# Side-chain recognition between a minibinder and an FHA domain protein

The target is an FHA domain-containing protein from Variovorax.

Target sequence: MHRLIVMTKSGTPRLIALQAGRTRIGRDANNAVVLDSVKVSRSHAEIDATRGAAVLVDLGSSNGTRVNGRKVRWQALKHRDLIALGDVELRFLADGSGRTDMATLSLAVDSRTGSLERAAFARVLTPGR

Starting minibinder: MSKEDKEEILKELQDLMLEYLVVLKKNGIIPAPDGDINSLEFYTELYDIVIKNESKIAKEQLKEFKNLFFYFEKMVKELSQ

Computed backbone of the complex, before any changes:
């Protein structure tokens, strides 16, 4: 199940499970995900997961929709993409994604610290990906 | 929000911060943190190293890391209740 972490400076981050299908996001109380900010449009964006993969679509928002700092009309979402709707940030977590790949991280970090961290990271990695 | 949800958010924040070990290496920043990546202290040490070396890190990466740590601290506080 795909998930969102909703991050606001004034509140505590929230974890939201995305159901299959379309999830409308905005300030209006009728949205599936309601964001309490005047900088968010009433019907701001929609995440379409009807085919498993998640596609973010801007619904004609006043302040735009950004993914990883780039304004988009739509975007196929990848695990850990950072979505900005006005001043509200959401972190997208793809279904079936595990922790950071220790093999890839270990190849990027060398020296004594890299070796010690590889051992520590190996204990926290899940066998499946 | 359940305790399990809070723990999942904290885990994801930690994983996002761990990717900054690559940023430290790419910017020649040594020493890197060592110890248990499951401990909260690892992430405060990582933060301290990043801040100490902020002039060597791209402004956008520094901004992102500071935001991650801000939310990390919030989640640690929530889980301590």
């Amino acid at each position: 199940m795909h998930r969102l972490i909703v991050m606001t400076k004034s509140g505590t981050p929230r974890l939201i499970a995305l159901q299959a299908g379309r999830t409308r996001i905005g300030r209006d109380a009728n949205n599936a995900v309601v964001l309490d900010s005047v900088k968010v449009s009433r019907s701001h964006a929609e995440i379409d997961a009807t085919r498993g993969a998640a596609v973010l679509v801007d619904l004609g928002s006043s302040n735009g929709t950004r993914v990883n700092g780039r304004k988009v009309r739509w975007q196929a979402l990848k695990h850990r993409d950072l979505i900005a709707l006005g001043d509200v940030e959401l972190r997208f977590l793809a279904d079936g994604s595990g922790r950071t790949d220790m093999a890839t991280l270990s190849l990027a970090v060398d020296s004594r610290t890299g070796s010690l961290e590889r051992a520590a990271f190996a204990r926290v990695l899940t066998p499946g990906r | 929000m359940s305790k399990e949800d809070k723990e999942e958010i904290l885990k994801e924040l930690q994983d996002l911060m761990l990717e900054y070990l690559v940023v430290l290496k790419k910017n020649g920043i040594i020493p890197a943190p060592d110890g248990d990546i499951n401990s909260l202290e690892f992430y405060t040490e990582l933060y301290d190293i990043v801040i100490k070396n902020e002039s060597k890190i791209a402004k956008e990466q520094l901004k992102e890391f500071k935001n991650l740590f801000f939310y990390f601290e919030k989640m640690v506080k929530e889980l301590s209740q």

All structures and binding effects described here are computed predictions, not experimental observations.

## 1. Mutant E8F

E8F improves predicted binding over the starting sequence, and this mutant becomes the working design. In the binder's first helix, Glu8 forms a salt bridge with target Arg3 and lies against target Leu15. Phe8 gives up the charge pair but still touches both residues, and it reaches target Leu93 as the binder shifts. Covering these leucines with an aromatic ring appears to be worth more than the salt bridge.

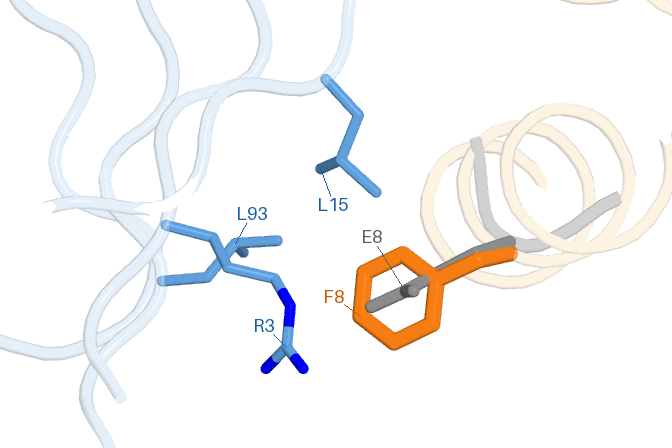
E8F beside target Arg3, Leu15 and Leu93, with the old side chain gray, the new one orange and target residues blue. These views use one predicted model apiece and draw its polar contacts as dashes; only those that persist from model to model count as bonds in the text.

## 2. Mutant D5W/V23W/I30K

Together, D5W, V23W and I30K greatly reduce predicted binding. In the working design, Asp5 rests against target Leu15, Val23 has no lasting partner, and the loop residue Ile30 grazes target Arg112. The mutant cannot be placed reliably on the target, and no single substitution can be blamed.

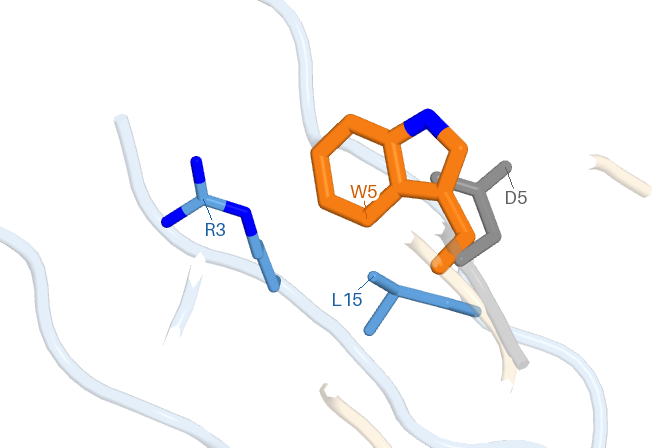
D5W with target Arg3 and Leu15.

## 3. Mutant M1Q

With M1Q, predicted binding is improved, and the substitution is kept. At the binder's N terminus, Met1 touches target Arg14. Gln1 preserves that contact, lies against target Leu15 and hydrogen-bonds to its backbone. The amide plausibly secures this end of the binder, outweighing a hydrogen bond from binder Asp15 to the target Thr100 backbone that is lost as the complex adjusts.

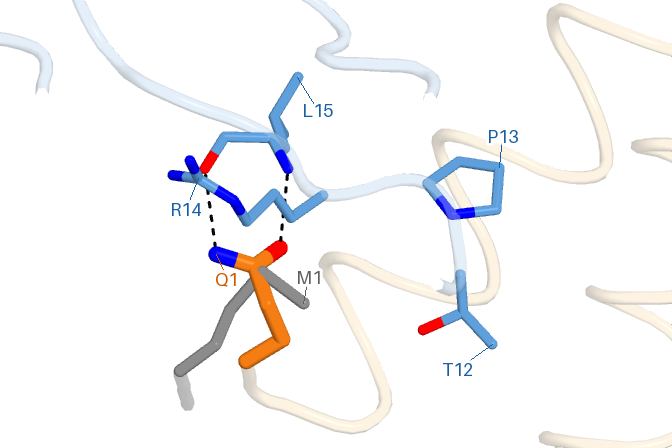
M1Q alongside target Thr12, Pro13, Arg14 and Leu15.

## 4. Mutant Q1W

Q1W sharply reduces predicted binding, so Gln1 stays. Where glutamine engages target Arg14 and Leu15, tryptophan yields no dependable bound arrangement. Both methionine and glutamine are flexible and unbranched, which suggests that a bulky, rigid indole fits poorly beside this target strand.

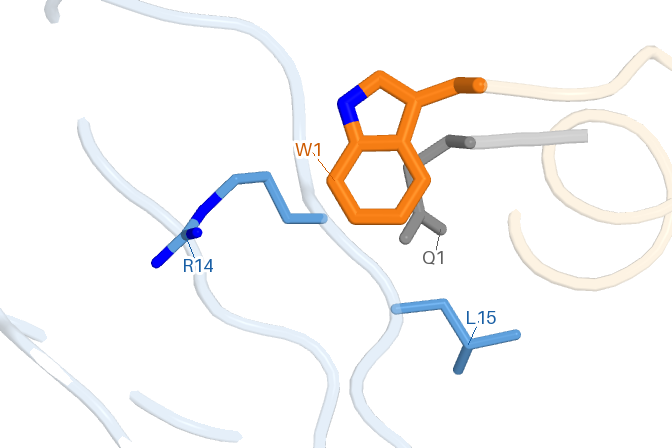
Q1W next to target Arg14 and Leu15.

## 5. Mutant V23K/E60Y/E78K

The combination of V23K, E60Y and E78K improves predicted binding, and all three enter the working design. Binder positions 23 and 60 have no persistent target contact before or after, while position 78, in the third helix, touches target Thr12 as either glutamate or lysine.

The binder does settle differently: its Asp15 regains the hydrogen bond to the target Thr100 backbone, its Glu19 packs against the same threonine, and its Leu21 meets target Ala108. The benefit may therefore be indirect, and it cannot be assigned to any one substitution.

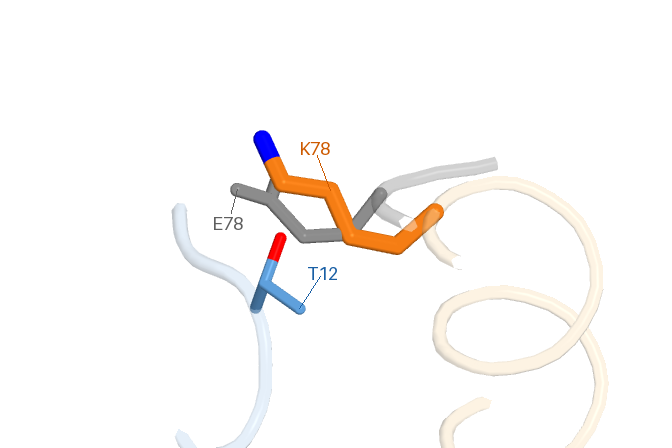
E78K with target Thr12.

## 6. Mutant V22I/L68F/F72N

When V22I, L68F and F72N are introduced, predicted binding is greatly reduced. Binder Val22 normally sits against target Thr104 and Ala108. In the binder's third helix, Leu68 only brushes target Arg91, and Phe72 has no steady partner. The mutant gives no trustworthy complex. Disturbed packing within the binder is one possibility, but the three effects cannot be separated.

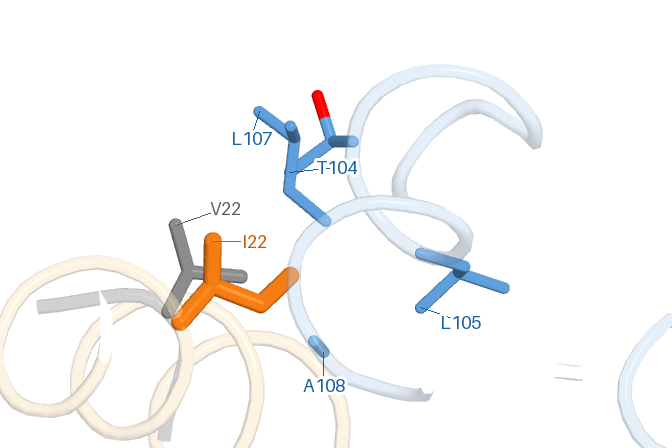
V22I, with the mutant laid onto the working design's pose, near target Thr104, Leu105, Leu107 and Ala108.

## 7. Mutant D5P

D5P strongly reduces predicted binding. Asp5 leans on target Leu15, a contact that Pro5 does not maintain. Binder Gln1 also loses its contact with target Arg14 and its hydrogen bond to the Leu15 backbone, and binder Glu19 stops packing against target Thr100. Proline restricts the backbone and lacks an amide hydrogen, so it may distort the start of the first helix and displace the terminus.

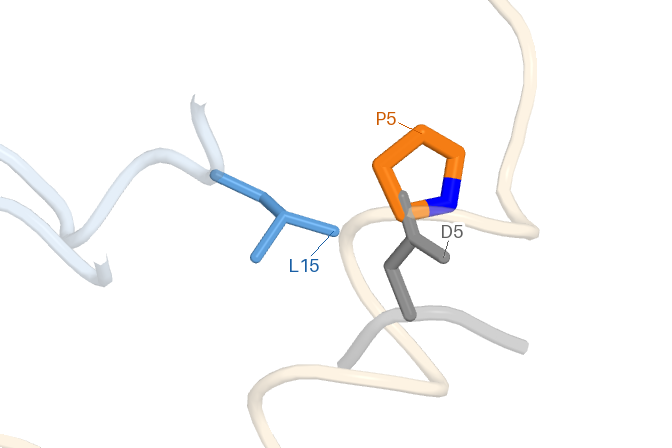
D5P beside target Leu15.

## 8. Mutant L68S

L68S leaves predicted binding greatly reduced. Leucine and serine alike make only glancing contact with target Arg91, so the local contacts do not explain the result. Elsewhere, binder Asn67 and Phe70 release target Lys9, and binder Lys25 loses its hydrogen bond to the target Ala108 backbone, although binder Tyr60 gains contact with target Asn68. Such scattered changes suggest that Leu68 supports the helical bundle in a way a small polar residue cannot.

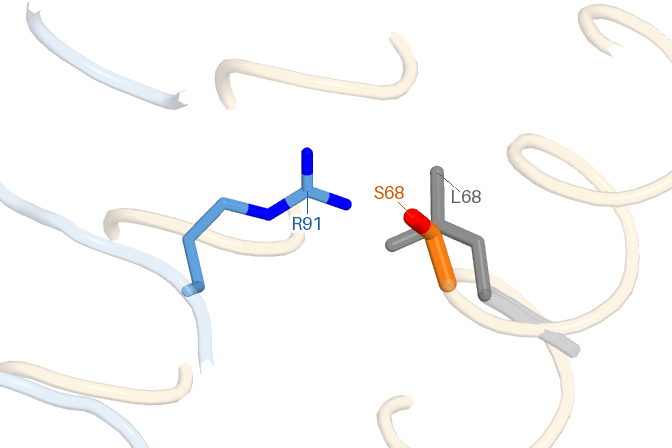
L68S near target Arg91.

## 9. Mutant E64N

After E64N, predicted binding is essentially unchanged, and the working design keeps Glu64. This third-helix glutamate touches target Leu82 and forms a salt bridge with target Arg91. The shorter, neutral asparagine loses the bridge and scarcely reaches Leu82. Binder Tyr60 meanwhile meets target Asn68 and Gly69, hydrogen-bonding to the glycine backbone. Either these contacts compensate or the bridge contributes little.

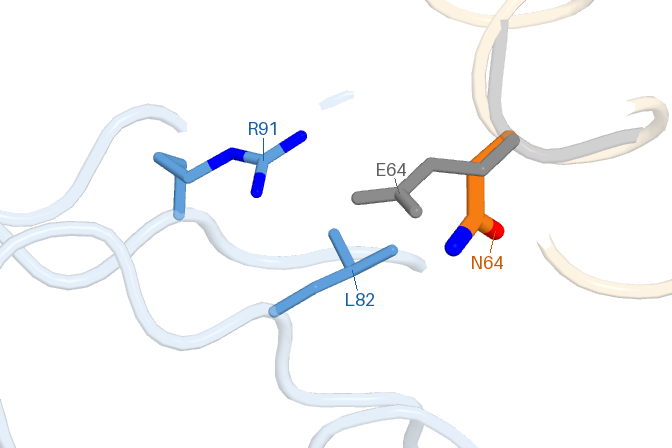
E64N with target Leu82 and Arg91.

## 10. Mutant F70I

F70I makes no appreciable difference to predicted binding and is not adopted. Phe70 lies against target Lys9, whereas Ile70 finds no regular partner. Binder Asn67 also loses its hydrogen bonds to target Lys9 and Glu89. In exchange, binder Tyr71 trades contact with target Thr8 for a hydrogen bond to Glu89, and binder Tyr43 and Phe72 meet target Phe121. The interface seems able to swap these contacts at little cost.

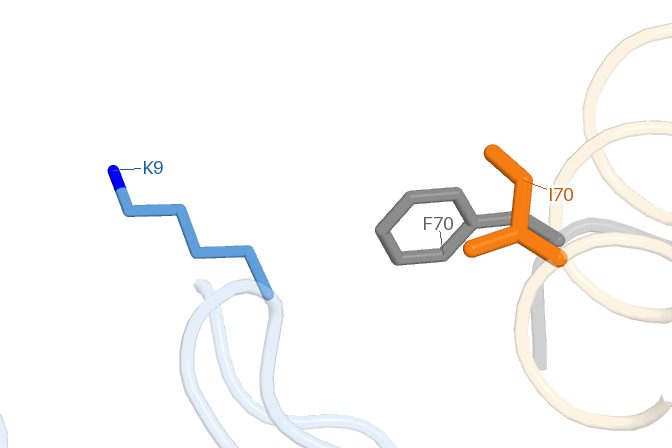
F70I next to target Lys9.

## 11. Mutant L21D

With L21D, predicted binding is severely reduced. Leu21, in the first helix, makes a nonpolar contact with target Ala108. Asp21 holds no contact, and the binder adopts a different placement altogether. A carboxylate is costly to remove from water, which may make it incompatible with the packing around this position.

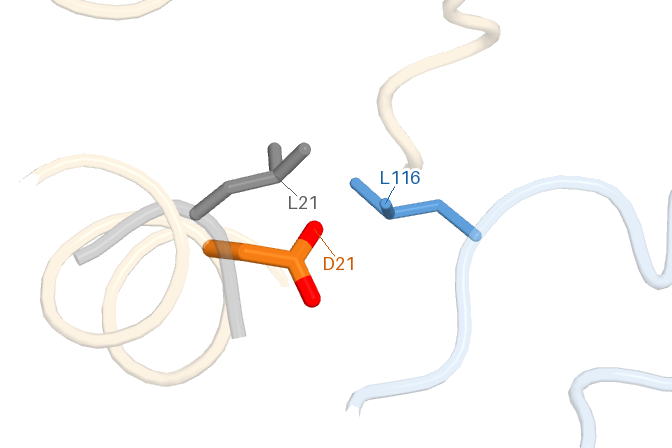
L21D, with the old binder laid onto the new pose and target Leu116 drawn.

## 12. Mutant E64M

E64M leaves predicted binding about the same, so Glu64 again remains. Methionine preserves the contact with target Leu82 but cannot pair with target Arg91, and binder Glu19 ceases to pack against target Thr100. Since asparagine and methionine both remove the Arg91 salt bridge without a clear penalty, that bridge appears dispensable.

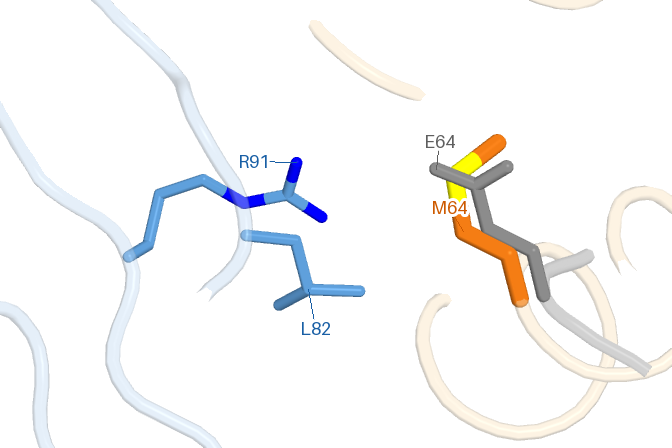
E64M beside target Leu82 and Arg91.

## 13. Mutant L13M

For L13M, predicted binding is effectively unchanged, and the substitution is not carried forward. Leu13, in the first helix, hardly reaches target Met7, while the longer methionine settles against both Met7 and Pro13 of the target. The added nonpolar contact may be offset by the cost of ordering a more flexible side chain.

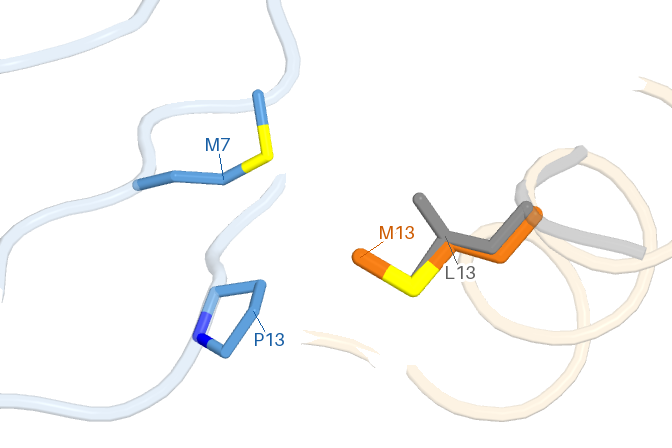
L13M with target Met7 and Pro13.

## 14. Mutant L10I

L10I reduces predicted binding. Leu10 touches target Leu125, and its isomer does not. The binder shifts, its Leu21 leaves target Ala108, and its Asp15 and Lys25 lose hydrogen bonds to the target backbone at Thr100 and Leu107, respectively. Shape is the likely cause: isoleucine is similarly hydrophobic but branches closer to the backbone, changing how it projects from a helix.

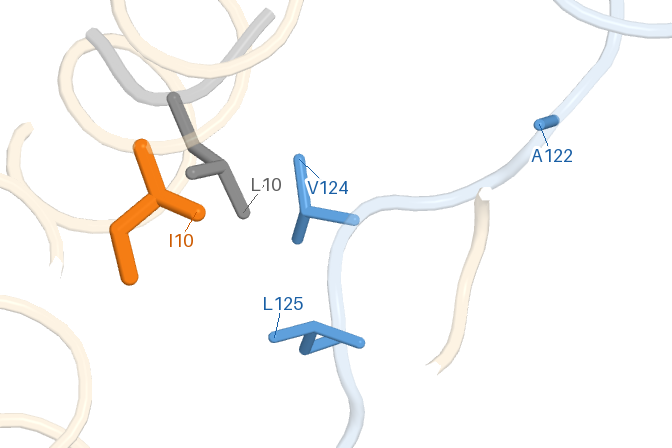
L10I near target Ala122, Val124 and Leu125.

## 15. Mutant E12N

With E12N, predicted binding is reduced. Glu12, in the first helix, lies against target Ile5 and Leu93 while its carboxylate pairs with target Arg80. Asn12 retains only the Leu93 contact. The site seems to reward glutamate's combination of reach and negative charge, although this substitution removes both at once and cannot show which matters more.

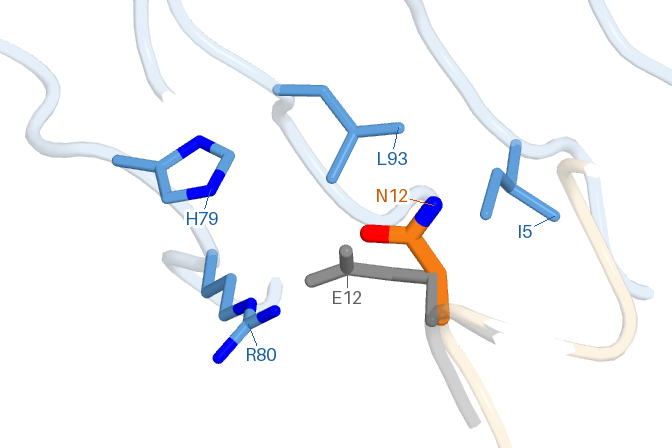
E12N among target Ile5, His79, Arg80 and Leu93.

## 16. Mutant D15R

The charge reversal D15R reduces predicted binding. Asp15 forms salt bridges with target Arg80 and Arg99. Arg15 keeps the hydrogen bond to the target Thr100 backbone and reaches target Met102, but it forfeits the bridges and brings positive charge close to Arg99. The binder moves, and several first-helix contacts are exchanged. The new packing apparently cannot make up for replacing attraction with repulsion.

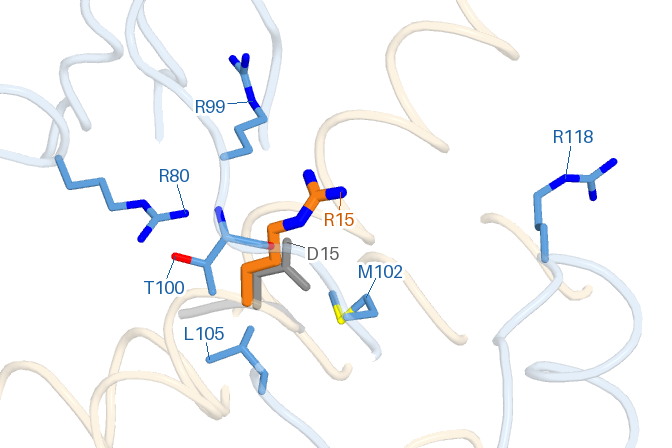
D15R with target residues including Arg80, Arg99, Thr100 and Met102.

## 17. Mutant E19V

E19V results in reduced predicted binding. One helical turn beyond Asp15, binder Glu19 pairs with target Arg80 and hydrogen-bonds to target Thr100. Valine still touches the threonine but can make neither polar interaction. The binder also shifts, losing contacts at target Leu107 and Ala108. Together with the results at positions 12 and 15, this suggests that the surroundings of Arg80 favor an acidic helix face.

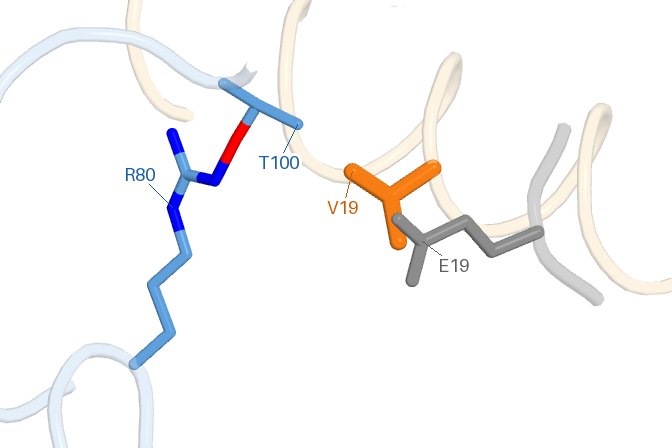
E19V beside target Arg80 and Thr100.

## 18. Mutant E12D/L16N/N67L

Combining E12D, L16N and N67L greatly reduces predicted binding. In the working design, Glu12 engages target Ile5, Arg80 and Leu93, Leu16 lies against target Arg80 and Arg91, and Asn67 hydrogen-bonds to target Lys9 and Glu89. No reliable complex emerges for the mutant. A shorter acid, lost nonpolar surface and lost hydrogen bonds could each contribute, but their shares are unknown.

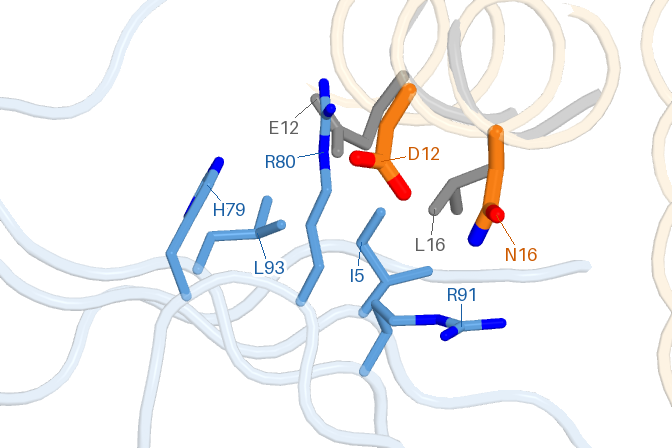
E12D and L16N, with the mutant laid onto the working design's pose, near target Ile5, His79, Arg80, Arg91 and Leu93.

## 19. Mutant N38D

N38D leaves predicted binding roughly unchanged, and Asn38 is retained. This binder loop residue rests against target Phe121 and Val124, whereas aspartate only skims Phe121 and Leu125. Binder Leu21 and Lys25 lose contacts at target Ala108 and Leu107, while binder Glu19 packs against target Arg80 and binder Tyr60 reaches target Asn68 and Gly69. The gains and losses may simply balance.

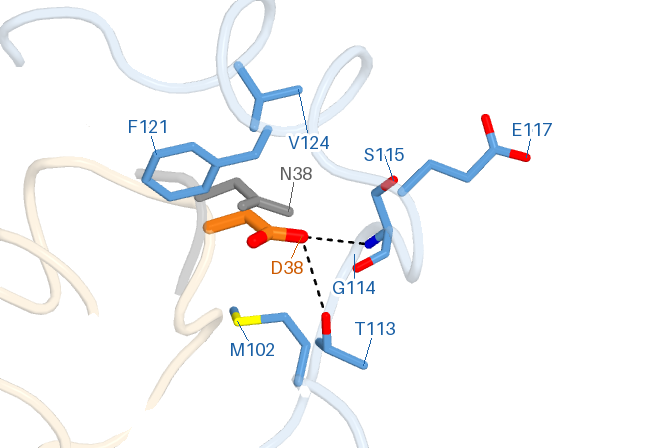
N38D with target residues including Glu117, Phe121 and Val124.

## What the target asks of a binder

The best design overall is mutant 5, which carries M1Q, E8F, V23K, E60Y and E78K. Its predicted binding is greatly improved over the start, and its interface is modelled with confidence.

Final minibinder: QSKEDKEFILKELQDLMLEYLVKLKKNGIIPAPDGDINSLEFYTELYDIVIKNESKIAKYQLKEFKNLFFYFEKMVKKLSQ

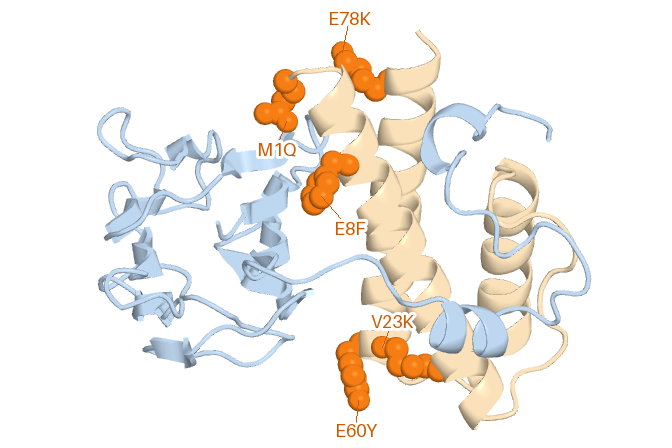
The final complex, with the target pale blue, the binder pale orange and side chains that differ from the start as orange spheres.

The predictions favor an interface carried largely by the binder's first helix. Its acidic stripe of Glu12, Asp15 and Glu19 should face target Arg80, with Asp15 also reaching target Arg99. An aromatic ring at binder position 8 suits target Leu15 and Leu93, and glutamine at position 1 offers a hydrogen bond to the Leu15 backbone. Leucine is preferred over the alternatives tried at binder positions 10, 21 and 68, the last probably for structural support. Binder Lys23, Tyr60 and Lys78 are supported only as a group.

Binder positions 13, 38, 64 and 70 tolerate the substitutions tried without benefiting from them. The predictions argue against neutralizing or reversing the acidic stripe, and against tryptophan at position 1, proline at 5, isoleucine at 10, aspartate at 21 and serine at 68.